An antibody Fv against a DUF1492 domain-containing protein from Paenibacillus

The starting design was an antibody Fv lying across several helices and an adjoining loop of a DUF1492 domain-containing protein from Paenibacillus. All structures and binding effects described here are model predictions, and experiments might show otherwise.

Target sequence: MYSQMEDIGQDTMFDVDNRLIICKLLEGLSSSVGREILLKLYIKDQKEAEVARELNISQQAVNRWKNKMLKELSQMLRSAN

Starting Fv: VH: QVQLLESGAVLARPGTSVKISCKASGFTFKRRNIHWVKQRPGQGLEWIGGNALRKGISMYDPKFQGRVTITADTSTSTVFMELSSLRSEDTAVYYCARGIGFVFDYWGQGTLVTVSS VL: DIQMTQSPSSLSASVGDRVTITCKASQDIYRFFSWYQQKPEKAPKSLIYYAGLLEDGVPSRFSGSGSGTDYTLTISSLQPEDFATYYCLQLVQRSQTFGGGTKVEIK

The two are predicted to dock like this:
Amino acid sequence: MYSQMEDIGQDTMFDVDNRLIICKLLEGLSSSVGREILLKLYIKDQKEAEVARELNISQQAVNRWKNKMLKELSQMLRSAN
Amino acid sequence: QVQLLESGAVLARPGTSVKISCKASGFTFKRRNIHWVKQRPGQGLEWIGGNALRKGISMYDPKFQGRVTITADTSTSTVFMELSSLRSEDTAVYYCARGIGFVFDYWGQGTLVTVSS
Amino acid sequence: DIQMTQSPSSLSASVGDRVTITCKASQDIYRFFSWYQQKPEKAPKSLIYYAGLLEDGVPSRFSGSGSGTDYTLTISSLQPEDFATYYCLQLVQRSQTFGGGTKVEIK
């Protein structure tokens, strides 16, 4: 799951199928704020403090959203297989 | 702070080659792809190709295949684009850009290549 | 390859107008899609990634929407600094494709 997020952040020009799977999982997340936090952290390579400042929330809240969304992705990936 | 610094303008003759550079700083060089984009005077943006630094491979638009080579030197955090068999239509500004998933988020200042007839 | 049809190619508008620019892809691009602003003699600037997420420092009057094949950039109240050329980009396939551009001019 973390490595799949890392792959999409690498602009994987050659792994279209893996990108499509991750994009579909991102669409299935329960929260648009949580999705945005994952995209900023893993794709834009931003630090949690930086994301917190941009979204006007605490750094602790960013960390909680991150962990919640990663758990959702892991559960969805396991169910899809 | 992410920065992409391109080499200076080039004046070249038809039939020759040009090699331009893009020096990256402010991010982990190996984890990101560097792309090249062409813009002729008064025209739109055109993707040339990219280097997947983590994989050590390059990919090109078919229109440029065989004439363009994109390489990287990880020791200097620099990506190069070499364009051969230059023609007048190759007169353009050439941008390098950092690719991250869904976006080219940082761009170099552009390198003007002028091919004189 | 995926073709990107951007429209209109140019438009004239006044400060305060609502401006809408569209890009249509020849096949589904799954929100692997971004918008760029370019002013004369300058490099393009990233505005929006993942079809609708604003880059840091981009004013909230800019918004992006869409999914599948149809994507839209909206400027809710045009400002003097927004007169520029706008490009869309798809990043689904190995060969990335820009739209043809939309020049936004002062009326």

Residues are numbered sequentially along each chain. Heavy CDR-H1 and CDR-H2 covered the target from D7 to F14 and reached D45, while heavy F102 rested against target I8, L39 and I43. The light chain met the helices carrying target R19 to E27 and R35 to K44. Each variant was compared with the reference, the best design up to that point.

Heavy R31K + light V92L came out ahead in the prediction and became the reference. In CDR-H1, the lysine kept the salt bridge to target D45 and added a backbone hydrogen bond to Q10, while neighbouring heavy R32 gained one to the target I43 backbone. In CDR-L3, the leucine preserved the backbone bond to target R19. The added hydrogen bonds may have helped, but neither mutation was tested alone.

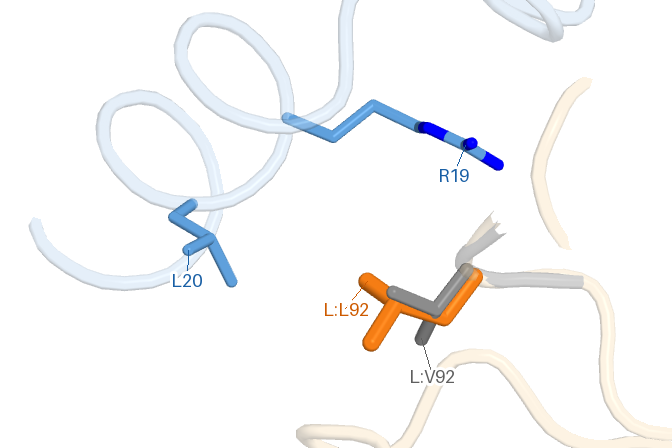
Light V92L near target R19 and L20, with the old side chain gray, the new one orange and the target residues blue. The close-ups each come from a single predicted structure, whose polar contacts are dashed; the discussion ignores those that don't recur across predictions.

Heavy I100T + light L53V + light Q93G scored above the reference and replaced it. The CDR-H3 threonine stayed against target I43 but left K44, and the CDR-L2 valine still touched E36. Light Q93 had only grazed target V16, whereas glycine formed a backbone hydrogen bond to R19, perhaps through its greater flexibility. All three side chains shrank, and their contributions could not be separated.

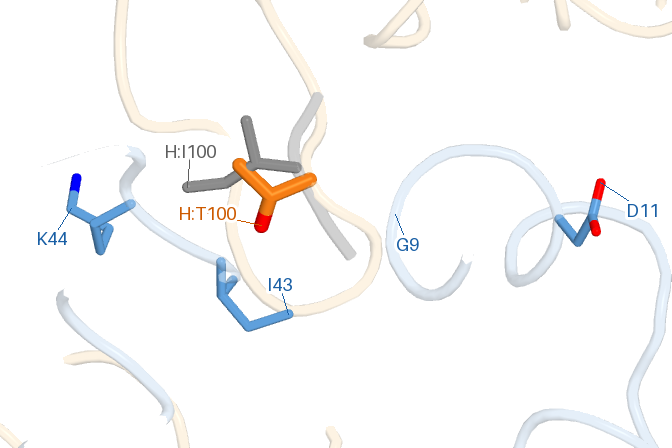
Heavy I100T with target G9, D11, I43 and K44.

Predicted binding was reduced by heavy G99L, which was set aside. This CDR-H3 glycine had no stable target contact, and leucine reached D11 and M13. However, heavy R32 lost its bond to the target Y42 backbone and heavy R98 its salt bridge to D45, suggesting that the added bulk disturbed its neighbours.

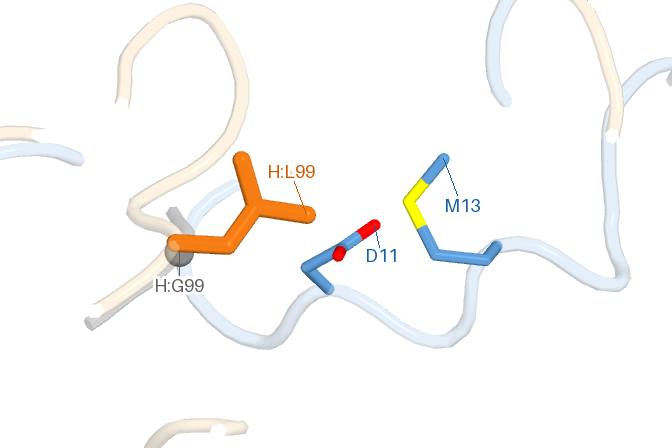
Heavy G99L beside target D11 and M13.

Heavy R32I + heavy G50T left predicted binding essentially unchanged, and the reference stood. Isoleucine gave up the arginine's salt bridge to target D45 and its bonds to the Y42 and I43 backbone. The CDR-H2 threonine, like the glycine, only brushed M13. New contacts, from heavy R98 to the target K44 backbone and from light Q96 to M13, may have compensated.

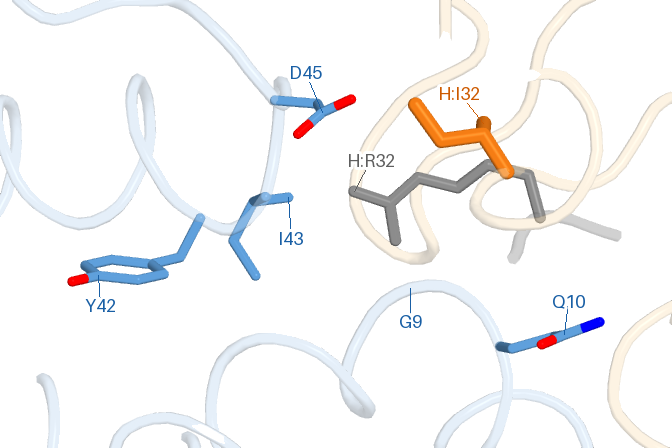
Heavy R32I with target G9, Y42, I43 and D45.

Heavy N33T was predicted to be harmless but was not adopted. The CDR-H1 asparagine had made little contact in this reference, whereas threonine hydrogen-bonded to target D11 and lay against D11 and M13. Losses elsewhere, between heavy I57 and target F14 and between light L92 and R19, possibly offset these gains.

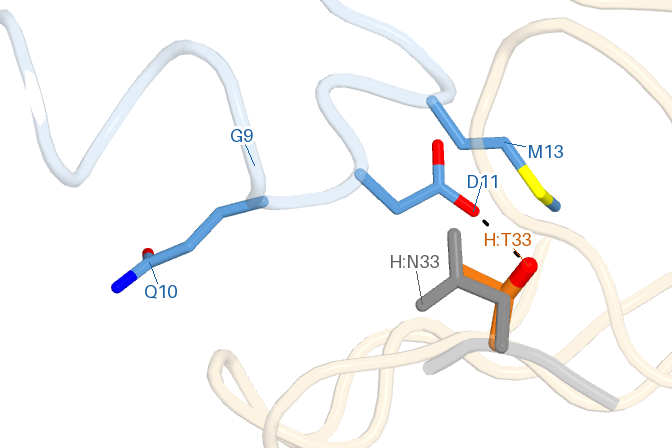
Heavy N33T near target D11 and M13.

For light L92M the predicted effect was positive, and this variant became the reference. Leucine had rested on target V16 and R19; methionine lay along R19 and L20 and retained the backbone bond to R19. Light F32 also gained contact with target I22, and light L54 a backbone bond to K40. The longer, unbranched side chain probably fitted this helix face better.

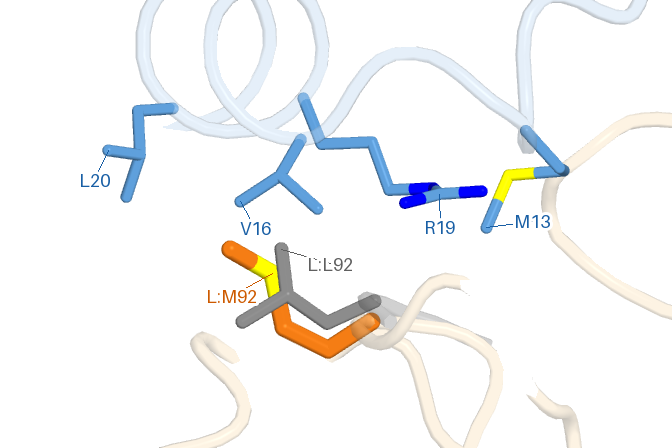
Light L92M with target V16, R19 and L20.

Heavy K31R + heavy N33T + light R94P scored level with the reference and was not retained. The arginine traded the salt bridge to target D45 for contact with E6. Threonine touched M13 but lost the hydrogen bonds that asparagine now made to D11, and the CDR-L3 proline settled against V16. Nonpolar gains may have balanced the polar losses.

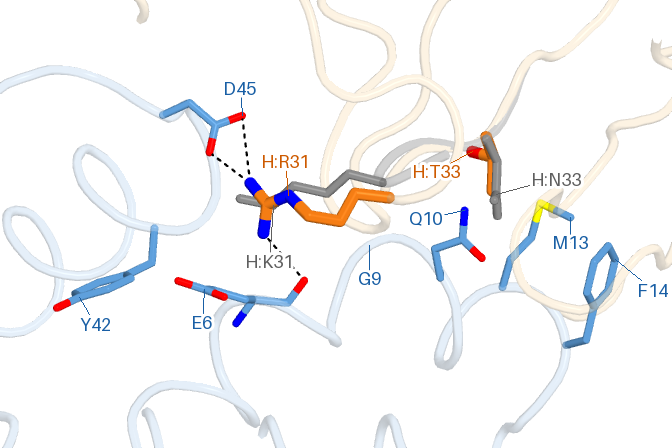
Heavy K31R + heavy N33T with target E6, M13 and D45.

Heavy T100Y + light D56H + light R94I fell far behind in the prediction and was discarded. Histidine replaced a like-charge approach to target E54 with a hydrogen bond, seemingly a benefit, and the isoleucine made little contact. Tyrosine still met target I43, but heavy K31 shifted from D45 to E6, and heavy R32 lost its bonds to the G9 and Y42 backbone. Crowding by the ring is a plausible cause, although it was not isolated.

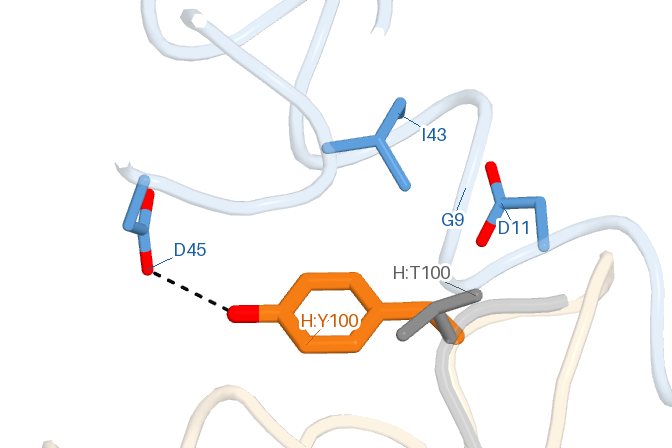
Heavy T100Y with target G9, D11, I43 and D45.

Heavy G99L, tried on the current reference, scored below it and was dropped. Leucine pressed against target D11, which glycine had only skimmed. The bonds from heavy R32 to target Y42 and from heavy R98 to D45 again disappeared, and heavy F102 lost contact with L26. The repeated result suggested that this position had too little room for leucine.

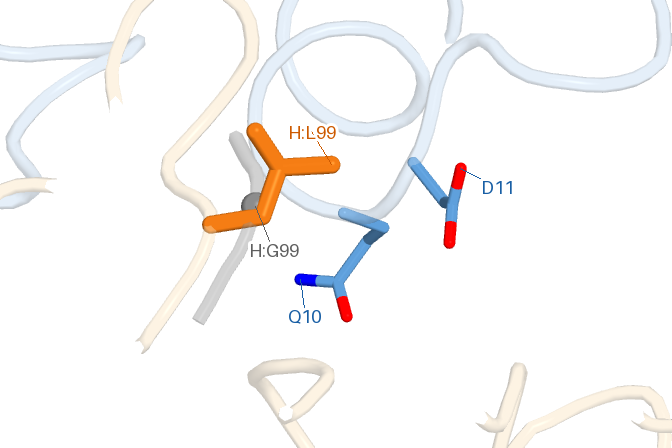
Heavy G99L beside target Q10 and D11.

The predicted effect of heavy R98Q + light Y30G + light F32K was strongly negative, so the reference was kept. Glutamine removed a like-charge approach to target K44, but also the salt bridge to D45. In CDR-L1, glycine forfeited the tyrosine's packing on L20 and C23, while lysine put a positive charge against R19 and left I22. Heavy R32 also lost its bonds to the target G9, Y42 and I43 backbone. Stripping aromatic rings from a largely nonpolar patch probably contributed.

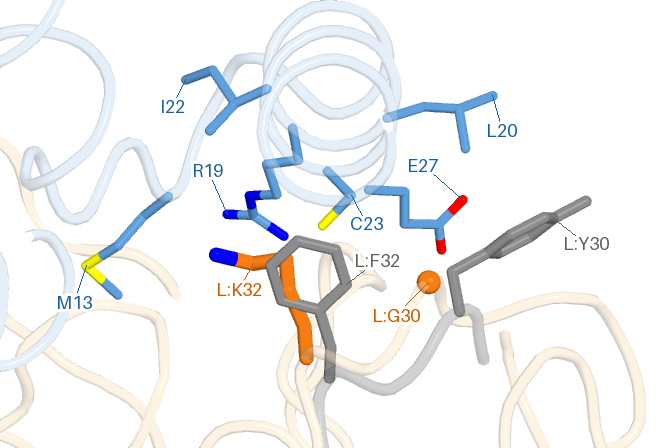
Light F32K + light Y30G with target R19, L20, I22 and C23.

Light Y30N + light Y49D + light Y50F scored far below the reference and was rejected. In the reference, light Y30 covered target L20 and C23, and framework Y49 lay against K44. Light Y50, in CDR-L2, touched target L26, E27, R35 and L39 and hydrogen-bonded to E27, which requires a hydroxyl that phenylalanine lacks. The variant could not be placed reliably on the target, so its contacts were unknown and no single mutation could be blamed.

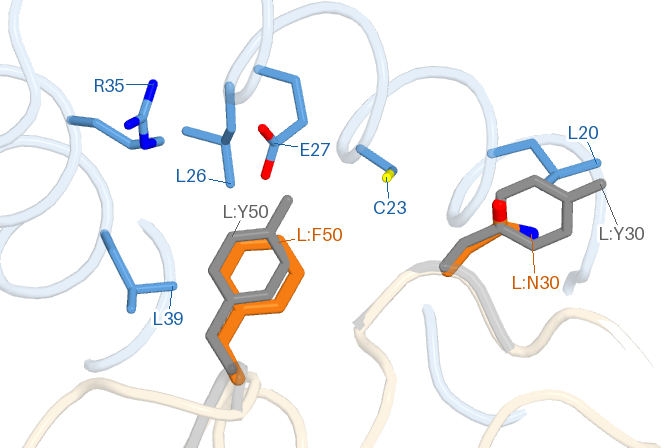
Light Y50F + light Y30N with target L20, C23, L26, E27, R35 and L39.

With heavy G50L, predicted binding stayed about the same, as did the reference. Leucine made fuller contact with target F14 than glycine had, while light G93 lost its backbone bond to R19. The site appeared to accept bulk without rewarding it.

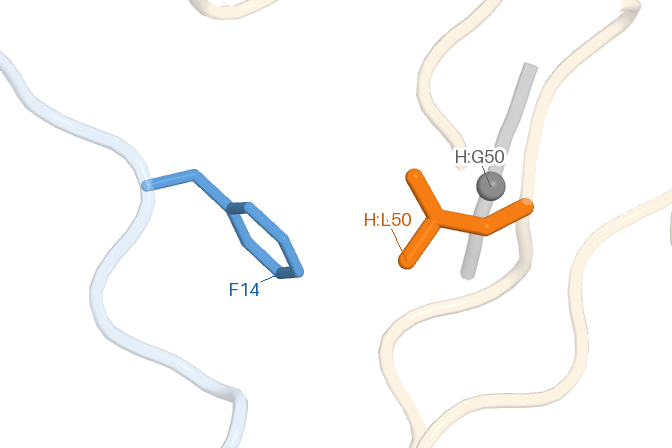
Heavy G50L next to target F14.

Predicted binding was improved by heavy N33T + heavy A52D + light R31K, which became the reference. Threonine surrendered the hydrogen bonds to target D11, and the CDR-H2 aspartate touched F14 as alanine had. The CDR-L1 lysine kept the salt bridge to target E27 and added packing against it. Heavy N33T had been neutral alone on an earlier reference, which hints at the other mutations, but the contacts did not clearly explain the gain.

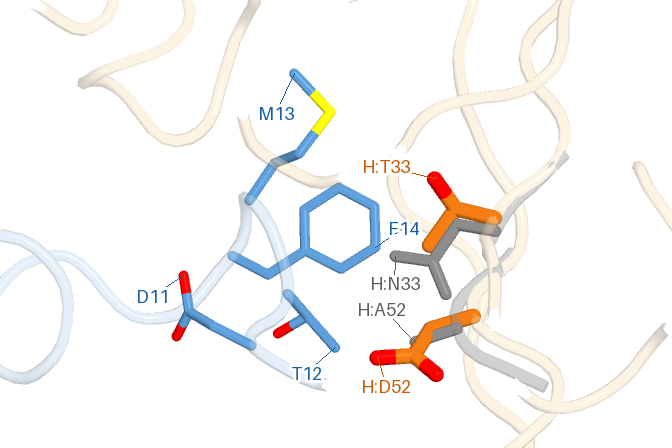
Heavy N33T + heavy A52D with target D11, M13 and F14.

Light F32E was predicted to be harmful and was not carried forward. Glutamate formed a salt bridge with target R19 and touched C23, but lost the phenylalanine's contact with I22. Light M92 also ceased to pack against target R19, and heavy F102 against L39. A complementary charge apparently could not replace the ring's nonpolar surface.

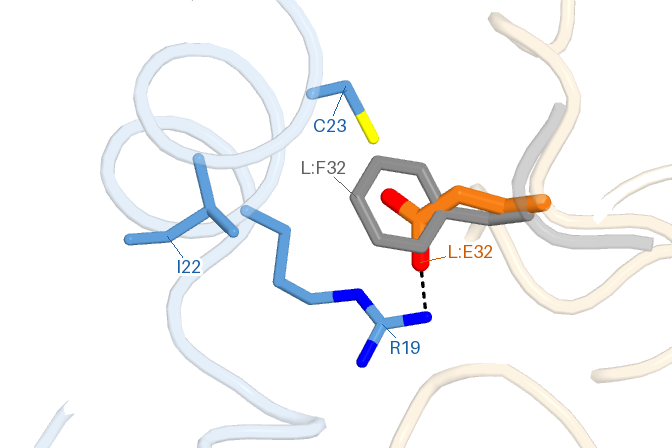
Light F32E with target R19, I22 and C23.

Light V53K came out far behind in the prediction, leaving the reference in place. Valine had rested on target E36; lysine, rather than pairing with that acid, lay against L39 with its charge near R35. Light Y50 lost contact with target R35, and light L54 its backbone bond to K40. Charge repulsion was a likely cause.

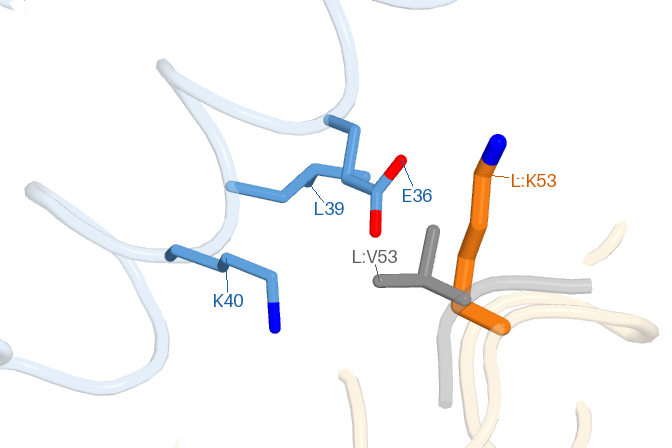
Light V53K with target E36, L39 and K40.

The best design overall carried heavy R31K + N33T + A52D + I100T and light R31K + L53V + V92M + Q93G. It scored far above the start in the prediction, with a confidently modelled interface.

Final Fv: VH: QVQLLESGAVLARPGTSVKISCKASGFTFKKRTIHWVKQRPGQGLEWIGGNDLRKGISMYDPKFQGRVTITADTSTSTVFMELSSLRSEDTAVYYCARGTGFVFDYWGQGTLVTVSS VL: DIQMTQSPSSLSASVGDRVTITCKASQDIYKFFSWYQQKPEKAPKSLIYYAGVLEDGVPSRFSGSGSGTDYTLTISSLQPEDFATYYCLQLMGRSQTFGGGTKVEIK

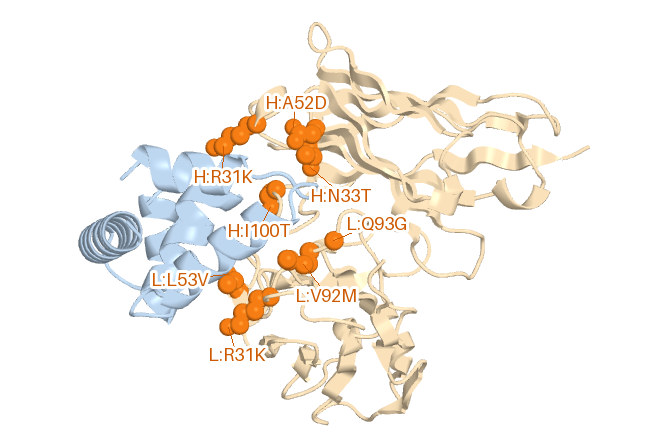
The final complex, with the target pale blue, the binder pale orange and side chains differing from the start as orange spheres.

The predictions favored aromatic cover of the target helices: light Y30 and F32 over R19 to C23, and light Y50 and heavy F102 around L26 and L39. Methionine suited light 92, beside target R19 and L20. The best design also paired charges, with heavy K31 and R32 at target D45, light K31 at E27, and heavy D105 and light E55 at K44, although a variant lacking heavy R32 held level. Compact residues were favored at heavy 99 and, less certainly, at heavy 100 and light 53, while heavy 33 and 50 tolerated change. The predictions argued against bulk at heavy 99, a charge in place of light F32, a positive side chain near target R35, and replacing the light-chain tyrosines together.